Designing a minibinder for a Brassicaceae FBD domain-containing protein

An exposed β-strand poses two chemical problems at once. Its backbone offers hydrogen bonds that only a well-aligned partner can take up, while the side chains around it mix oily surfaces with charges that are costly to strip of water. The target here, an FBD domain-containing protein from Brassicaceae, presented such a strand, flanked by loops and a helix, to a 64-residue minibinder. All structures and binding outcomes described here were computed predictions, and none was measured experimentally.

Target sequence: MFFVPHPQFPSGSIFHQLEHLEFCTCETKCDLLMSLLQHSPKLRSLKLNETHGNVCGYRTLHWEEPSTVPETLMLVLETFEWRNYRGRNVERELASFVLKHARRLKVATFSPLASTQLDTTLGEKYRMITELARLPRGSTECELMFG

Starting binder: MLKYEKISENETKVYRENGELFAEVTKEGDTVTSKIYFEGHEIKFINRTFRDAFEDVENMSASE

In silico complex, binder last:
Amino acid sequence: MFFVPHPQFPSGSIFHQLEHLEFCTCETKCDLLMSLLQHSPKLRSLKLNETHGNVCGYRTLHWEEPSTVPETLMLVLETFEWRNYRGRNVERELASFVLKHARRLKVATFSPLASTQLDTTLGEKYRMITELARLPRGSTECELMFG
Amino acid sequence: MLKYEKISENETKVYRENGELFAEVTKEGDTVTSKIYFEGHEIKFINRTFRDAFEDVENMSASE
């Protein structure tokens, strides 16, 4: 088993009342995201945001699927949003992980990179939408929204 | 130890001991947003009260 270290929160550090989290995804430590999910038992809403766009071209999102799925993701999370989704393979893998395991998810919204619009064409938008629509969903009630 | 600077009734800035900005806590309507600068990332916690927001900010600071 290969284990990626999580940020260590102090013993008993739990975000007891946190219901909404927004997390930046550019060259992000996905282990930090997973740790926040593990320590936020009431987290109903997760928003991922790519804040650096193409300017961070040599830095990439590092995704490695965790060996243990956070319980909050499976049992609590109800809404998921990804702003400035680019459809890169690693982004799709993270999206797939969330959609697959979030059993209570009611809506997932993906917004393509549209600000200063350099690389997103209509054809690329259709590709992203089609690929996302085909991903397995752990929640039968989950609506995919694109926009 | 974090240093709190109240800008207004609806905005507080939070600094590390070395003077670096750690968090900005802002109330809009019924929500309080904590924008936290952690390990080169921006993380937003959305809470209902300043009390809960400052507790979360303190917990994030303690993880460093």

In the starting model, the binder's fifth strand lay alongside the target strand, with binder Glu42, Lys44 and Ile46 making backbone hydrogen bonds to target Cys24, Glu22 and His20, respectively. Binder Phe38, Ile43 and Phe45 met a patch of target phenylalanines and leucines, and the binder's helix rested against the target loop bearing Phe9 and Phe15. Each step made substitutions in the running best and was compared with it.

The first step combined K44T and T49N. Binder Lys44 lay against target Glu22 and paired with its backbone, while Thr49, in a binder loop, had no lasting contact with the target. The variant ranked higher and became the running best. Thr44 kept the same contacts and Asn49 added none, so the contacts did not explain the gain.

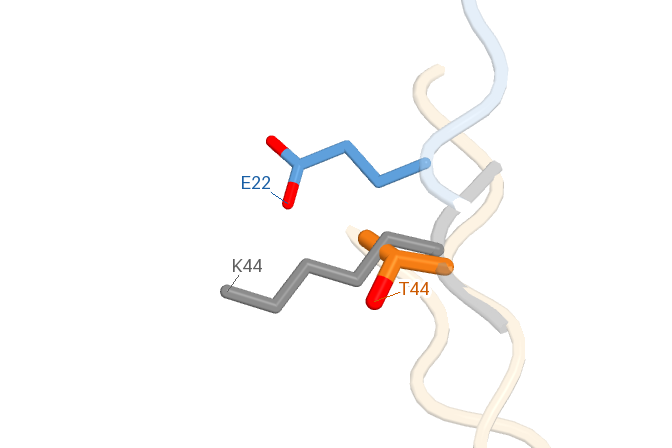
Binder substitution K44T beside target Glu22, with the old side chain in gray, the new one in orange and the target in blue. Here and below, any dashes link polar atoms that lie close in one sampled model; a bond that most other predictions lack is treated as absent in the text.

The second step, T44K, put lysine back in place of the threonine facing target Glu22. The ranking hardly moved, and Thr44 stayed. Lysine made the same backbone pairing, which needs no particular side chain. Since this variant differed from the start only by T49N, the earlier gain probably came from Asn49, perhaps through an effect on the binder's loop shape.

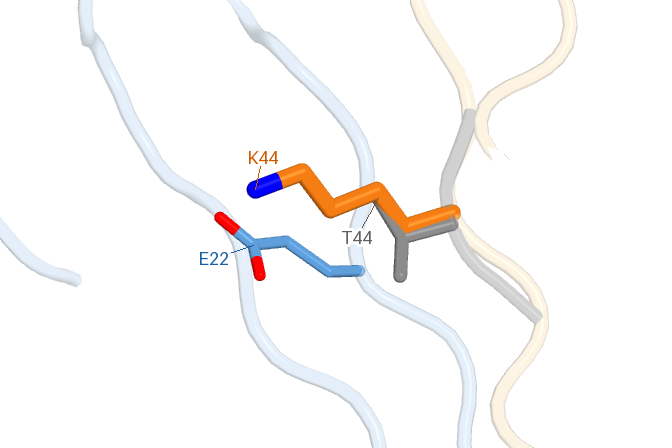
Binder substitution T44K next to target Glu22.

Next came H41I on the fifth strand, where the histidine touched target Phe23, Thr28, Lys29 and Leu32. This design was predicted to bind more tightly and was carried forward. Ile41 contacted target Phe23, Glu27 and Lys29, and binder Glu39 gained a salt bridge to that lysine. A branched hydrocarbon may have suited the aromatic ring and the nonpolar stems of the charged residues better than a polar imidazole did, and the new ion pair may also have helped.

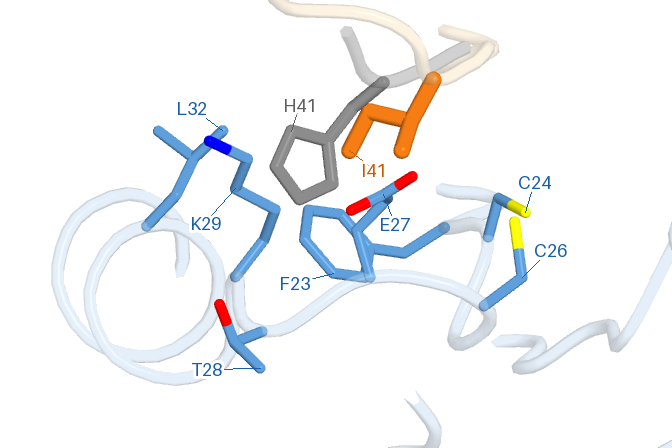
H41I among target Phe23, Glu27, Thr28, Lys29 and Leu32.

The fourth step paired I41D with I46Q. Binder Ile41 sat against target Phe23, Glu27 and Lys29, while Ile46, farther along the strand, leaned on target His20 and bonded to its backbone. The variant ranked far lower and was dropped. It could not be placed on the target with confidence, so there were no new contacts to read. Polar residues at both ends of the strand may have weakened its packing, and aspartate is a poor strand former, but neither substitution was tested alone.

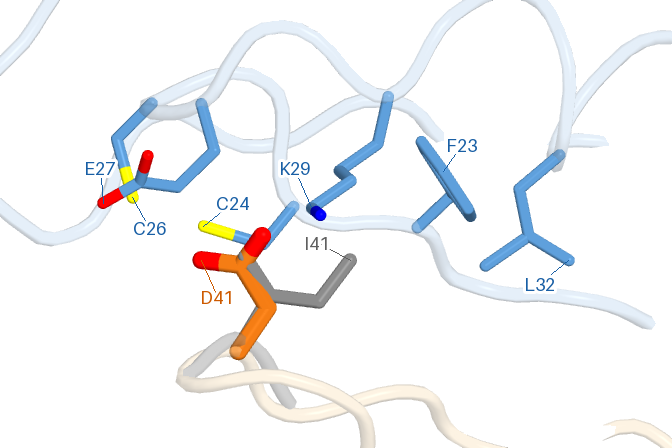
I41D near target Phe23, Glu27 and Lys29, with the variant laid onto the earlier design's pose.

F45M and S63A followed. Binder Phe45 reached from the strand to target Phe15, Leu18, Leu21 and Leu36, and Ser63, near the end of the binder's helix, touched target Phe9. Together the substitutions ranked higher, and both entered the running best. Met45 kept Phe15, Leu18 and Leu21 as partners but not Leu36. Ala63 stayed against Phe9, and binder Met60 regained a contact with that ring seen in the starting model. Flexible methionine may have fitted the hydrophobic patch more easily, and alanine favors a helix and suits an aromatic neighbor, though the credit could not be divided.

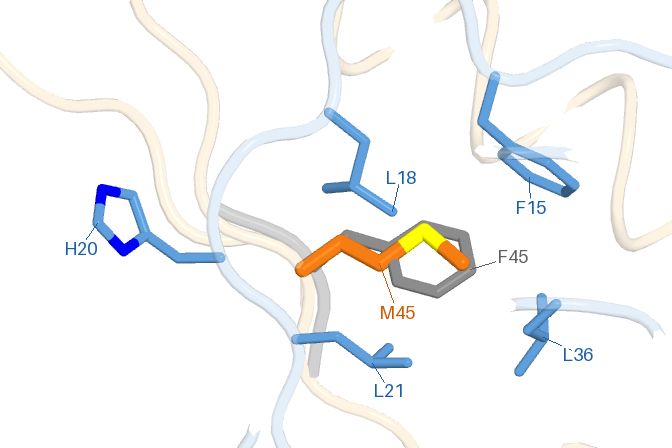
F45M with target Phe15, Leu18, Leu21 and Leu36.

The sixth step was N59D in the binder's helix. Asn59 touched target Ser13 and Phe15 and hydrogen bonded to the backbone of target Ile14. Predicted binding was about the same, so the asparagine remained. Asp59 kept the contacts with Ser13 and Phe15 but lost the hydrogen bond, which suggested that this bond contributed little.

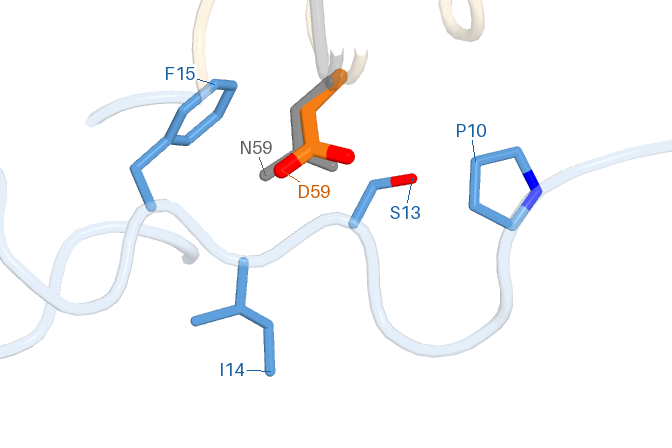
N59D beside target Ser13, Ile14 and Phe15.

The seventh step made D56M and M60V in the same helix. Binder Asp56 lay against target Phe15, and binder Met60 spanned target Phe9 and Phe15. The pair was predicted to bind far more weakly and was set aside. No reliable bound arrangement emerged. Valine is shorter than methionine and less suited to a helix, so it may have failed to bridge the rings, but loss of the aspartate could equally have been responsible.

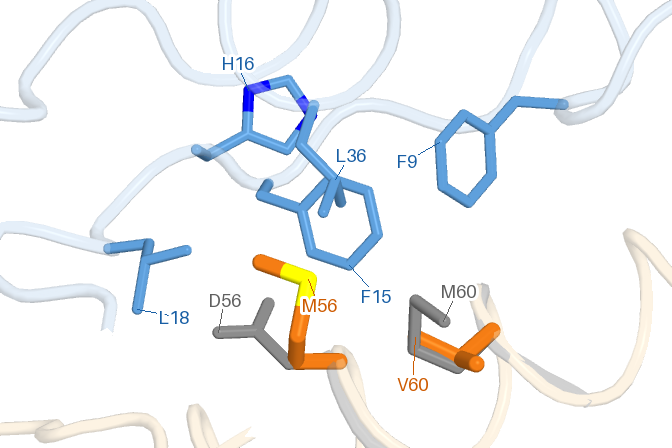
D56M and M60V near target Phe9 and Phe15, with the variant overlaid on the earlier design's pose.

S34A was then combined with T44K. Ser34, on the binder's fourth strand, had no regular partner on the target, and Thr44 paired with target Glu22. The variant ranked level with the running best, and neither change was kept. Ala34 made no lasting contact and Lys44 preserved the pairing. Binder Met45 now reached target Leu36, with no evident benefit.

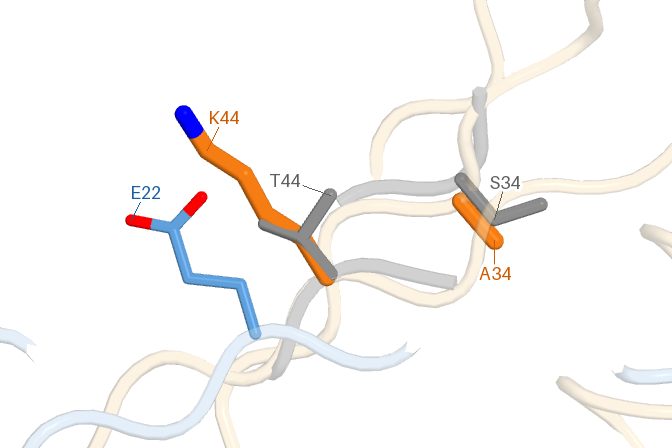
T44K and S34A, shown with target Glu22.

In the ninth step, N59H replaced the asparagine that touched target Ser13 and Phe15 and bonded to the Ile14 backbone. There was no appreciable change in rank, and Asn59 stayed. His59 preserved those interactions and also rested against Ile14. With asparagine, aspartate and histidine faring alike, this position appeared tolerant of different polar side chains.

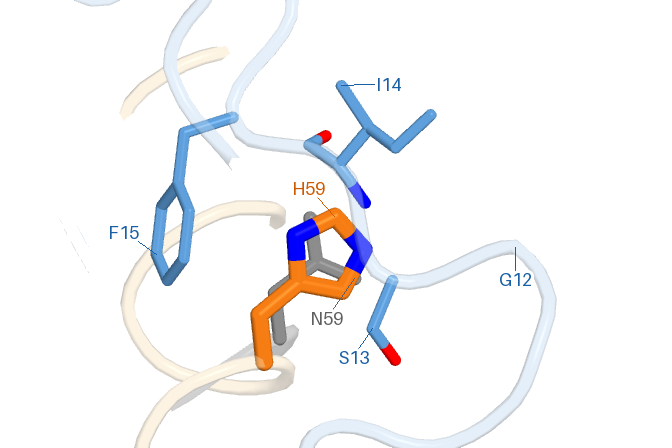
N59H beside target Gly12, Ser13, Ile14 and Phe15.

The tenth step applied T44K alone to the current design, again at the threonine opposite target Glu22. The two designs ranked about equally, leaving the running best as it was. Lys44 retained the backbone bond and the contact. A lysine beside a glutamate might seem an easy gain, but no salt bridge appeared, possibly because water competed well for both charges.

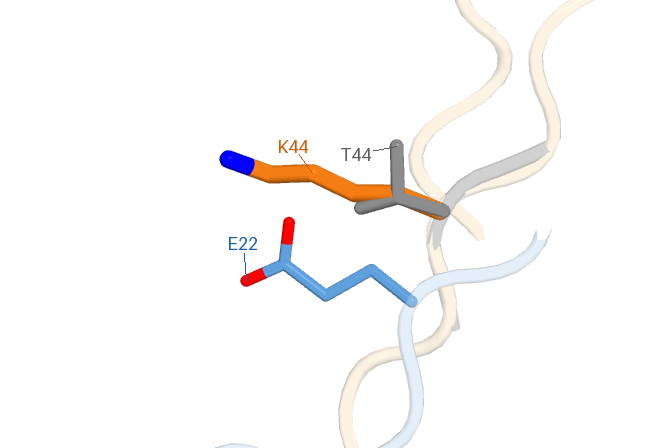
T44K opposite target Glu22.

The eleventh step joined E28S to T44K. Glu28, on the binder's third strand, had no persistent target contact, whereas Thr44 lay against target Glu22. Predicted binding was essentially unchanged, and the variant was not adopted. Ser28 found no partner, and Lys44 behaved as before. Binder Glu42 recovered its backbone bond to target Cys24 while binder Asn59 lost touch with target Ser13, changes that either offset each other or mattered little.

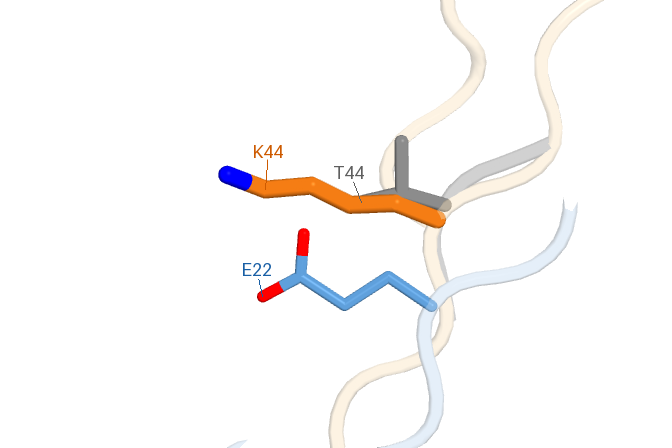
The T44K substitution and target Glu22.

R48G and A63E came next. Arg48, in a binder loop, formed a salt bridge with target Glu19, although it also lay near the like charge of target Arg44. Binder Ala63 rested on target Phe9. This variant ranked lower and was discarded. The binder shifted, Gly48 held no steady contact, Glu63 only grazed target Ser13, and binder Met60 came away from Phe9. Removing the ion pair and placing a charge beside an aromatic ring were both plausible causes.

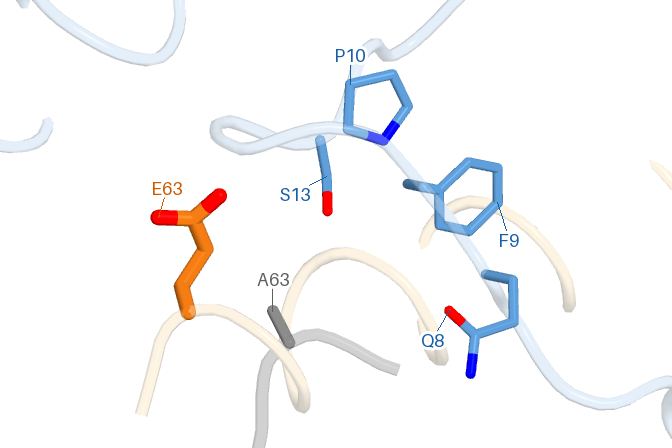
A63E with target Gln8, Phe9, Pro10 and Ser13.

The thirteenth step made R48S and D56E, replacing the arginine paired with target Glu19 and the aspartate against target Phe15. Much weaker binding was predicted, and the running best stood. The variant had no dependable placement on the target. Serine could not supply the salt bridge, and glutamate, despite keeping the charge, may have been too long for its place beside Phe15. Their separate effects remained unknown.

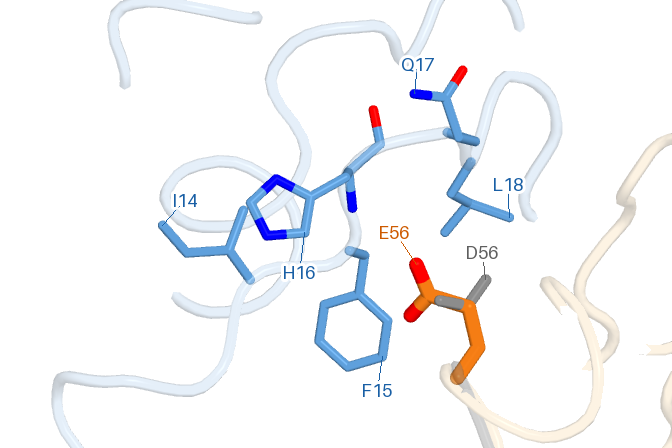
D56E near target Phe15, His16 and Gln17, with the variant laid onto the earlier design's pose.

In the fourteenth step, T31E accompanied T44K. Thr31, on the binder's fourth strand, made no sustained target contact, and Thr44 faced target Glu22. The result ranked about the same and was not carried forward. Glu31 did not engage the target, and Lys44 kept the strand pairing, consistent with the backbone doing most of the work there.

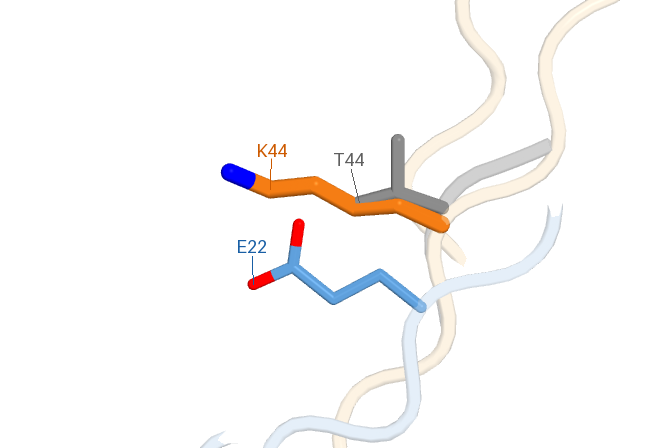
T44K alongside target Glu22.

The fifteenth step combined K3R and I41H. Lys3, on the binder's first strand, had no stable target partner, while Ile41 touched target Phe23, Glu27 and Lys29. The design ranked lower, so both old residues stayed. Arg3 also lacked a partner. His41 hydrogen bonded to the backbone of target Glu27 and touched Glu27, Thr28, Lys29 and Leu32, but no longer Phe23. Given the earlier gain from H41I alone, histidine was the likelier cause, and its added hydrogen bond apparently did not make up for the loss of the nonpolar side chain.

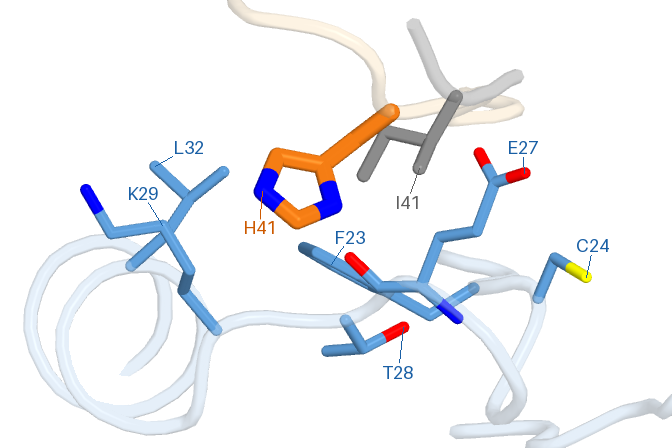
I41H among target Phe23, Glu27, Thr28, Lys29 and Leu32.

The sixteenth step, D56K, reversed the charge of the helix residue lying against target Phe15. It ranked far lower and was rejected. The binder was modelled in a different placement, with Lys56 just brushing target Tyr126 and Gly147. This single substitution showed that the predictions were sensitive to position 56. Asp56 had made no salt bridge to the target, so its contacts did not explain why, though its short length or a role in the binder's own fold might have mattered.

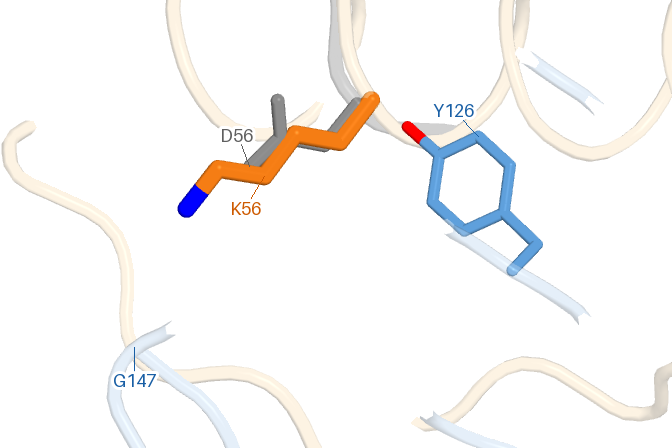
D56K with target Tyr126 and Gly147, with the old binder laid onto the variant's pose.

The best design overall was the one from the fifth step, carrying H41I, K44T, F45M, T49N and S63A. It ranked far higher than the start, and its interface was predicted with confidence.

Final binder: MLKYEKISENETKVYRENGELFAEVTKEGDTVTSKIYFEGIEITMINRNFRDAFEDVENMSAAE

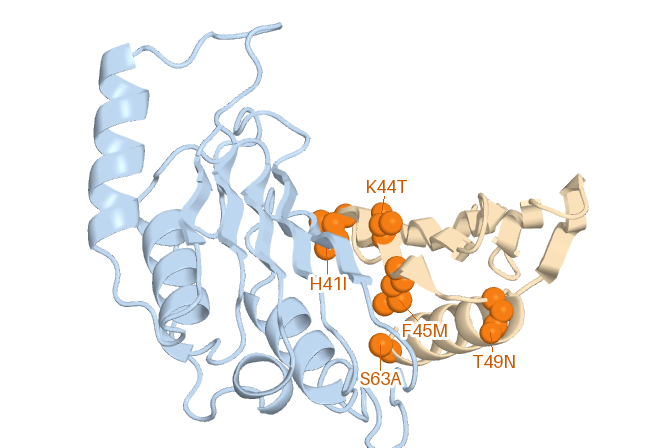
The whole final complex, with the target in pale blue, the binder in pale orange and the side chains that differ from the start as orange spheres.

Against this target, the predictions favored a binder strand that paired through positions 44 and 46 with the backbone of target Glu22 and His20 and carried nonpolar side chains. In the best design, binder Ile41 and Ile43 met target Phe23, Met45 met target Phe15, Leu18 and Leu21, and Ile46 met target His20, while Phe38 on the neighboring strand covered target Leu32. The preference for isoleucine over histidine at 41 had the most direct support. Salt bridges flanked the strand, from binder Glu39 to target Lys29 and from binder Arg48 to target Glu19, and binder Asn49 seemed to help without a steady contact.

On the binder's helix, the predictions favored the short, acidic Asp56 beside target Phe15, the long, nonpolar Met60 across target Phe9 and Phe15, and the small Ala63 at Phe9. Binder position 44 accepted threonine or lysine, and 59 accepted each polar residue tried. The clearest things to avoid were lysine at 56 and histidine at 41. Every variant that replaced Asp56 or Arg48 ranked lower, as did those with Asp41 and Gln46, Val60 or Glu63, although apart from D56K these warnings rested on paired substitutions.